Target, SCY1-like protein 2 from Geodia barretti (possibly a single domain): MLDALDKHIVHDHILPLLQQIPSRAPGVLMAILGIYHAVMKNKKIGMDKVLLATRILPFVVPLSVEPTLNVAQFKQFMVVIRDMLQSVETEQLTQLEQLSQMEEQTRSGVVFPPFPH

Starting nanobody, numbered sequentially along the chain: QVQLQESGGGLVQPGGSLRLSCAASGLTGSINSMGWFRQAPGKEREFVAMISRKSGSTDYADSVKGRFTISRDNGKNTVYLQMDSLKPEDTAVYYCAALRLYLTSAGQIHLYLSWGQGTQVTVSS

All structures and outcomes here are predictions of interface quality, with no experiment behind them.

## Variant 1: p.Leu103Asn and p.Gly107Tyr

Both substitutions are in the nanobody's CDR3, where Leu103 rests against target Val28 and Gly107 grazes target Gly27 and Val28. The variant is inferior by the score, and the starting design remains the parent sequence. No reliable pose emerges. Asparagine may be too polar beside a valine, or tyrosine too bulky for a close approach, but the two effects cannot be separated.

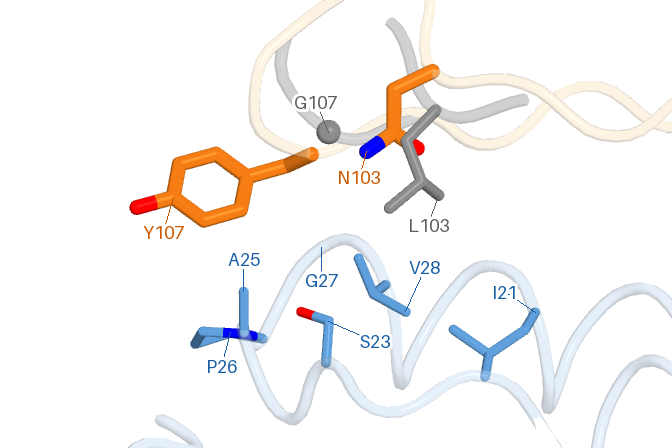
p.Leu103Asn and p.Gly107Tyr near target Gly27 and Val28, with old side chains gray, new ones orange and target residues blue. In every panel, a dashed line is a polar contact in that particular model; the text counts only contacts that most of the models share.

## Variant 2: p.Ile109Met

Ile109 in CDR3 lies on a hydrophobic patch formed by target Ile21, Val28, Ala31, Ile32 and Ile35. By the score, methionine is inferior here and is not kept. The model cannot place the nanobody with confidence. Methionine is also hydrophobic but more flexible, which may be a cost when nothing else changes.

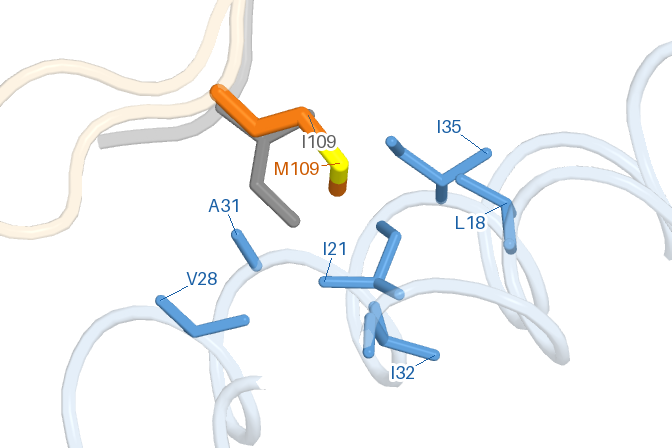
p.Ile109Met with target Ile21, Val28, Ala31, Ile32 and Ile35.

## Variant 3: p.Leu99Ile and p.Tyr112Met

In CDR3, Leu99 touches target Ile14 and Leu17, while Tyr112 has no lasting contact. This pair is superior by the score and becomes the parent sequence.

Ile99 keeps both partners, and Met112 stays off the target. Elsewhere, nanobody Ile31 gains contact with target Leu17, Gln20 and Ile21, while Asn32 loses target Leu17 and Asp59 stops packing against target His8. A small adjustment of the loops may be responsible, though neither substitution can be credited alone.

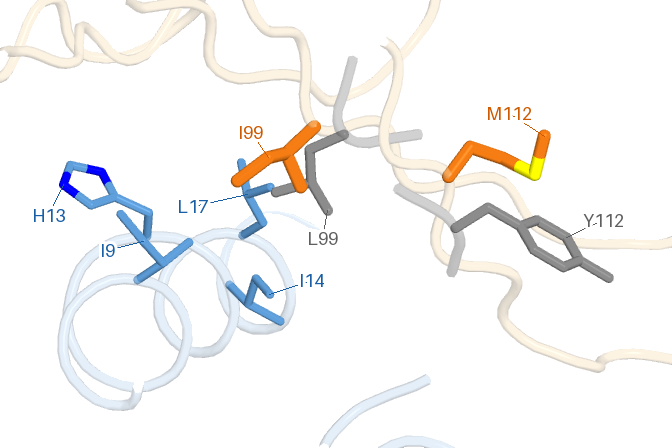
p.Leu99Ile and p.Tyr112Met with target Ile9, His13, Ile14 and Leu17.

## Variant 4: p.Ile109Met, p.Met112Arg and p.Leu113Ile

Ile109 now touches target Leu18, Ile21, Ala31, Ile32 and Ile35. Further along CDR3, Met112 has no stable partner and Leu113 only brushes target Leu5. The result is far inferior by the score, so the parent sequence stands. There is no dependable pose to inspect. Met109 is a suspect after variant 2, but the other substitutions may contribute.

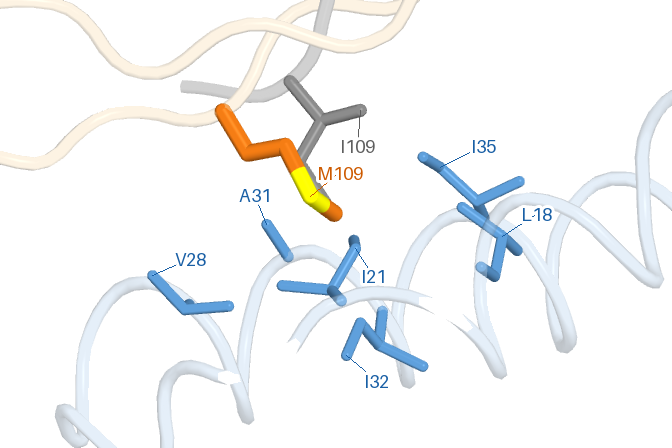
p.Ile109Met beside target Leu18, Ile21, Ala31, Ile32 and Ile35.

## Variant 5: p.Gln108Gly and p.Met112Arg

Neither Gln108 nor Met112 of CDR3 makes a persistent contact with the target. The score rates this variant about equal to the parent sequence, which is retained. Gly108 and Arg112 make no such contact either, which probably explains why such different side chains are tolerated.

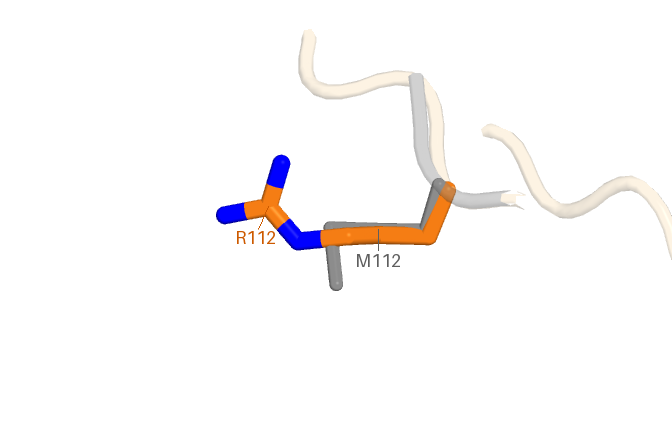
p.Met112Arg, with no target residue near enough to draw.

## Variant 6: p.Gln108Gly, p.Ile109Met and p.Met112Arg

The same two non-contacting positions change, together with Ile109 on the target's hydrophobic patch. This combination is inferior by the score and is dropped. Its pose is uncertain. Since it differs from variant 5 only at position 109, methionine appears to be the liability in this background.

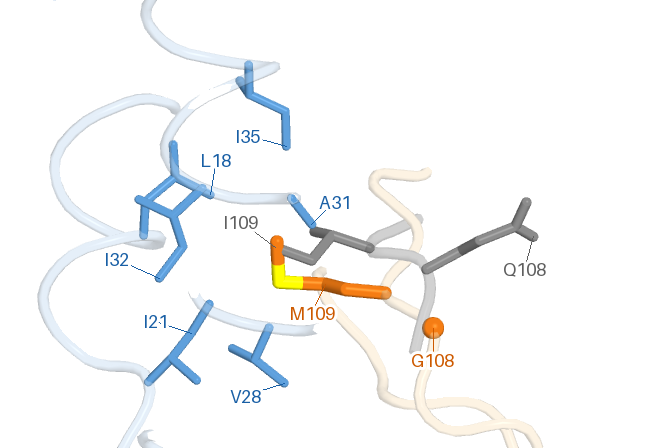
p.Gln108Gly and p.Ile109Met near target Leu18, Ile21, Ala31, Ile32 and Ile35.

## Variant 7: p.Ser33Lys, p.Gln108Gly and p.Ile109Met

Ser33 in CDR1 makes only glancing contact with target Leu17. Gln108 is free of the target, and Ile109 occupies the hydrophobic patch. By the score the trio is superior, and it becomes the parent sequence.

Lys33 packs against target His13 and hydrogen bonds to it. Gly108 skims target Gly27 and Val28, and Met109 covers target Ile21, Val28, Ala31 and Ile32. Nanobody Gly107 gains a backbone-to-backbone hydrogen bond with target Val28, and Leu111 reaches target Ile35. In CDR1, Asn32 regains target Leu17 as Ile31 loses its contacts.

Lysine's long chain and terminal amine plausibly provide an anchor that lets the methionine settle. That remains an inference, because Lys33 is not tested alone and variant 6 also differs at position 112.

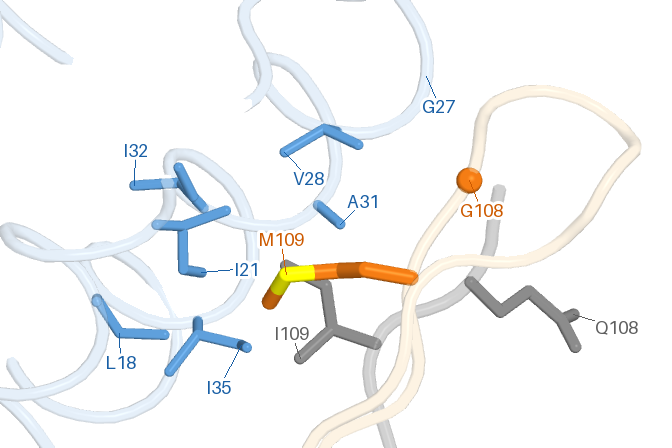
p.Gln108Gly and p.Ile109Met with target Ile21, Gly27, Val28, Ala31 and Ile32.

## Variant 8: p.Gly108Lys

Gly108 sits lightly against target Gly27 and Val28. Lysine proves inferior by the score, and glycine stays. Lys108 finds no regular partner. Met109 trades target Val28 for Leu18, and Leu111 loses target Ile35. Although glutamine and glycine seemed interchangeable earlier, the present loop arrangement may depend on glycine's small size or backbone freedom.

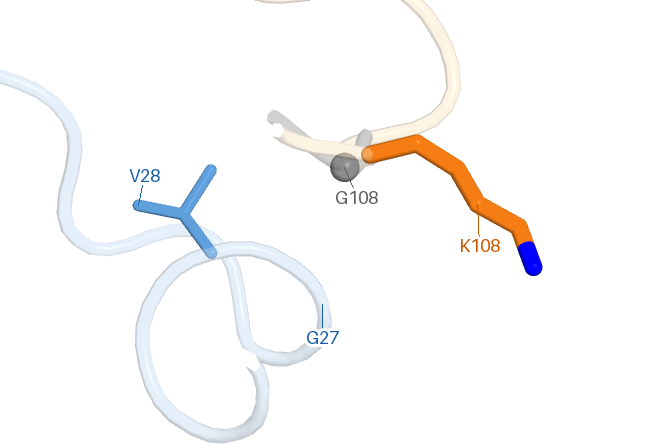
p.Gly108Lys beside target Gly27 and Val28.

## Variant 9: p.Gly108Val and p.Leu111His

Gly108 borders target Gly27 and Val28, and Leu111, also in CDR3, contacts target Met1 and Ile35. The score puts this variant far below the parent sequence, and it is discarded as inferior. No trustworthy pose results. Histidine brings a polar ring to nonpolar partners, while valine restricts the backbone at 108. Either could be responsible.

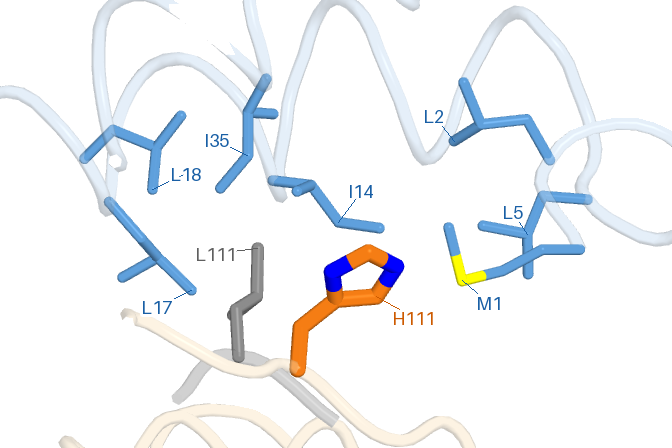
p.Leu111His among target Met1, Leu5, Ile14 and Ile35.

## Variant 10: p.Leu101Asp and p.Gly108Thr

Leu101 in CDR3 lies against target Leu17 and Ile21, and Gly108 again grazes target Gly27 and Val28. This variant is far inferior by the score and is not carried forward. The prediction does not settle on a pose. Burying a carboxylate against hydrophobic side chains is usually costly, and losing the glycine may add to that.

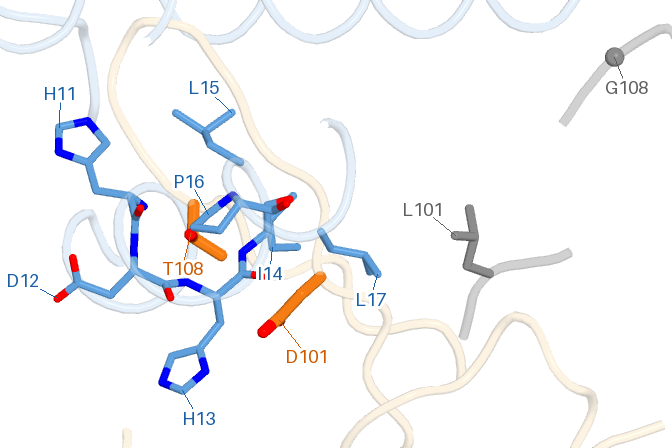
p.Leu101Asp and p.Gly108Thr, with the variant laid onto the earlier design's pose and target His11 through Leu17 drawn.

## Variant 11: p.Asp59Arg and p.Gly108Lys

Asp59 in CDR2 hydrogen bonds to target His8 and His13 and also packs against His13. Gly108 has its light contact with target Gly27 and Val28. By the score the pair is far inferior, leaving the parent sequence unchanged.

The nanobody has no convincing placement. Lys108 alone costs less in variant 8, so Arg59 seems to do further damage. Arginine is longer, oppositely charged and unable to accept hydrogen bonds from the histidines as a carboxylate can.

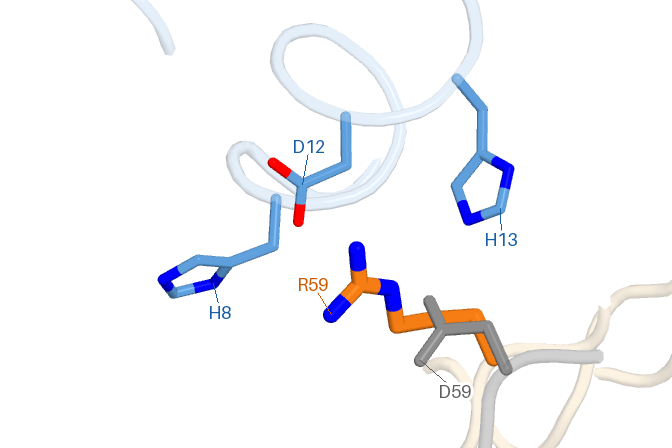
p.Asp59Arg with target His8, Asp12 and His13.

## Variant 12: p.Asn32Arg and p.Leu113Ile

Asn32 in CDR1 touches target Leu17, and Leu113 in CDR3 touches target Met1 and Leu5. The variant comes out superior by the score and is adopted as the parent sequence.

Both new residues keep the same partners. Met109 picks up target Leu18, while Leu101 loses target Leu17. Arginine's aliphatic stem may suit the leucine, or isoleucine may fit its site better, but the contacts do not clearly explain the gain.

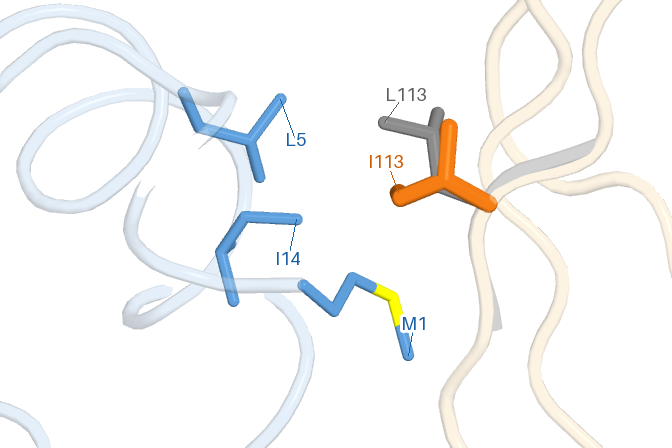
p.Leu113Ile with target Met1, Leu5 and Ile14.

## Variant 13: p.Met50Leu

Met50 in CDR2 packs against target His13. Leucine is superior by the score, and this variant takes over as the parent sequence. Leu50 keeps the histidine contact, and the only other change is that Met109 loses target Leu18. The gain belongs to this substitution, although the contacts offer no clear reason. A shorter, less flexible hydrophobic side chain may sit more neatly against the ring.

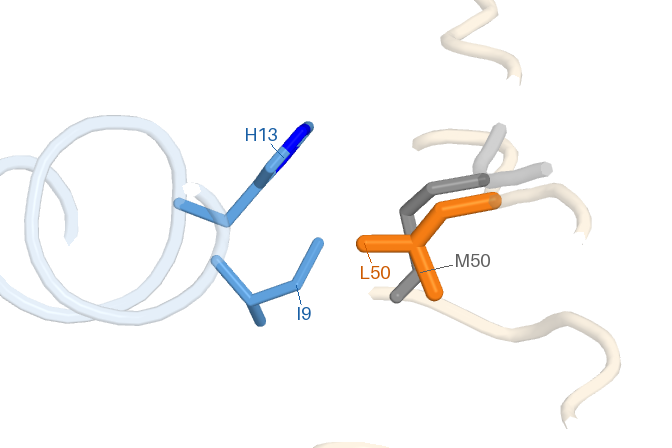
p.Met50Leu beside target Ile9 and His13.

## Variant 14: p.Arg32Met and p.Asp59Gln

Arg32 rests on target Leu17, while Asp59 hydrogen bonds to target His8 and His13. Together the substitutions are far inferior by the score, and neither is kept. No pose is predicted with confidence. Glutamine can hydrogen bond but is longer than aspartate and uncharged, so it may fail to hold both histidines. A contribution from Met32 cannot be excluded.

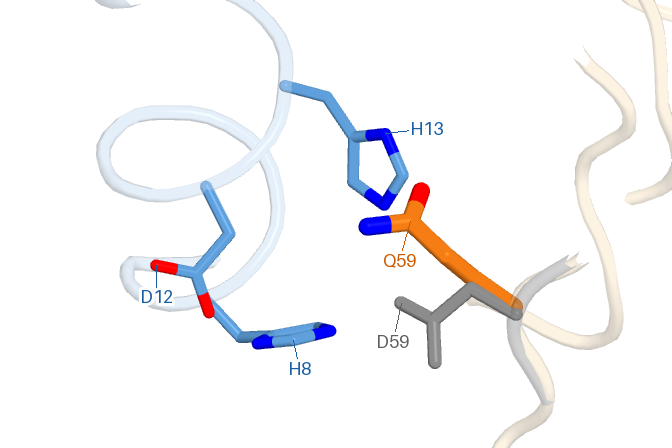
p.Asp59Gln with target His8, Asp12 and His13, the variant laid onto the earlier design's pose.

## Variant 15: p.Lys33Ser and p.Met109Ile

These substitutions restore two starting residues. Lys33 hydrogen bonds to target His13 and packs against it and Leu17, while Met109 contacts target Ile21, Val28, Ala31 and Ile32. The double reversion is far inferior by the score, so the parent sequence holds.

Ser33 has no steady partner, and Ile109 keeps the patch except for target Val28. Leu111 also loses target Ile35, and Ile113 loses target Met1. Because isoleucine serves well at 109 in earlier designs, the missing lysine anchor is the likelier cause, although the two residues may work as a pair.

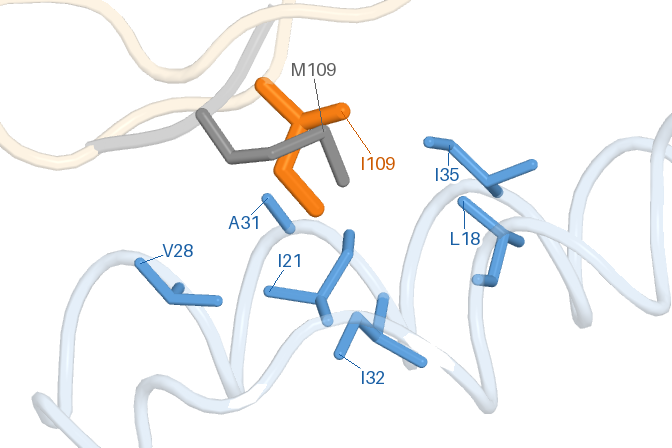
p.Met109Ile with target Ile21, Val28, Ala31 and Ile32.

## Variant 16: p.Gly107Phe and p.Met109Gln

Gly107 makes the backbone hydrogen bond with target Val28, and Met109 covers the adjacent hydrophobic patch. The score marks this variant as far inferior, and it is set aside.

Neither new residue keeps a stable contact, and Leu111 shifts from target Ile35 to Ile14. Phenylalanine may obstruct the backbone's approach, echoing the tyrosine in variant 1, while glutamine's amide is a poor match for a nonpolar surface.

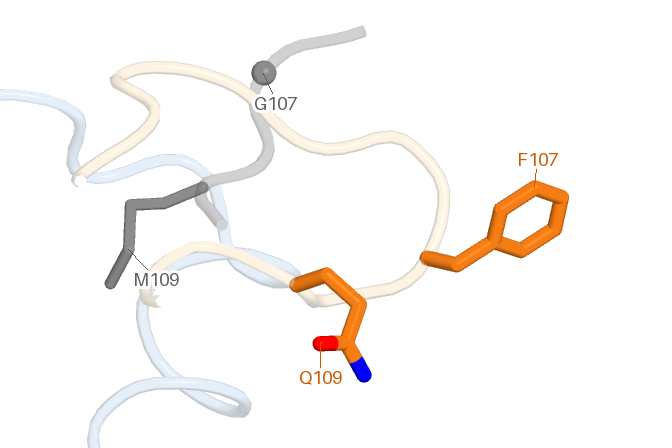
p.Gly107Phe and p.Met109Gln, with the old binder laid onto the new pose and no target residue close enough to draw.

## Variant 17: p.Asp59Ser and p.Ile99Val

Asp59 bridges target His8 and His13, and Ile99 contacts target Ile14. Far inferior by the score, this variant does not replace the parent sequence. It yields no reliable pose. Both side chains become smaller, so serine may be unable to span the histidines and valine may leave a gap beside the target isoleucine.

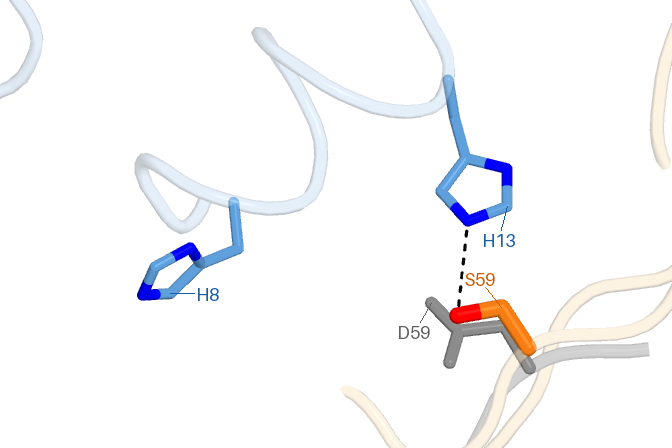
p.Asp59Ser with target His8 and His13.

## What the predictions favor

The best design overall is variant 13: QVQLQESGGGLVQPGGSLRLSCAASGLTGSIRKMGWFRQAPGKEREFVALISRKSGSTDYADSVKGRFTISRDNGKNTVYLQMDSLKPEDTAVYYCAAIRLYLTSAGGMHLMISWGQGTQVTVSS

It carries p.Asn32Arg, p.Ser33Lys, p.Met50Leu, p.Leu99Ile, p.Gln108Gly, p.Ile109Met, p.Tyr112Met and p.Leu113Ile. It is far superior to the start by the score, though its predicted interface is only moderately confident.

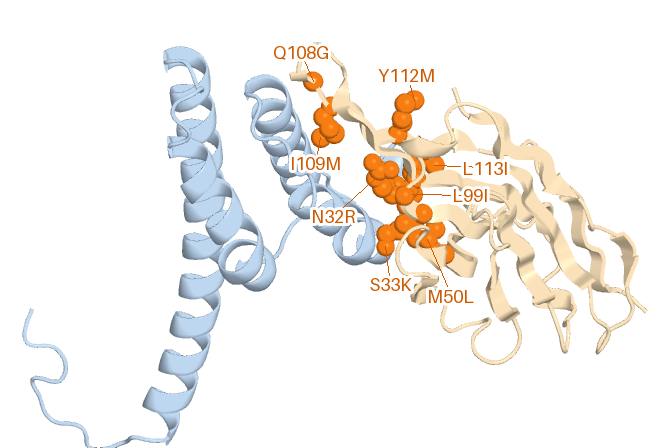
The final complex, with the target pale blue, the nanobody pale orange and side chains that differ from the start as orange spheres.

Around target His8 and His13, the predictions favor hydrogen bonding supported by packing: Asp59 to both histidines, Lys33 to His13, and leucine rather than methionine at 50. The framework adds Phe47 against target His8 and Ile9, Phe37 against target Leu5, and a salt bridge from Glu44 to target Lys44, though none of these is varied.

The rest of the surface mostly calls for aliphatic packing. Ile99 meets target Ile14, Leu101 meets target Ile21, and Arg32 lies against target Leu17. Leu111 and Ile113 cover target Met1, Leu5 and Ile35 between them. Position 109 needs a hydrophobic side chain for target Ile21, Val28, Ala31 and Ile32, with methionine favored only in designs that also carry Lys33 and Gly108. Glycines at 107 and 108 appear to let the loop approach target Val28.

The predictions argue against replacing Asp59, adding bulk at 107 or, in the final loop arrangement, at 108, and putting polar or charged groups at 101, 103, 109 or 111. Most of these warnings come from combined substitutions, so the blame on any single position is provisional.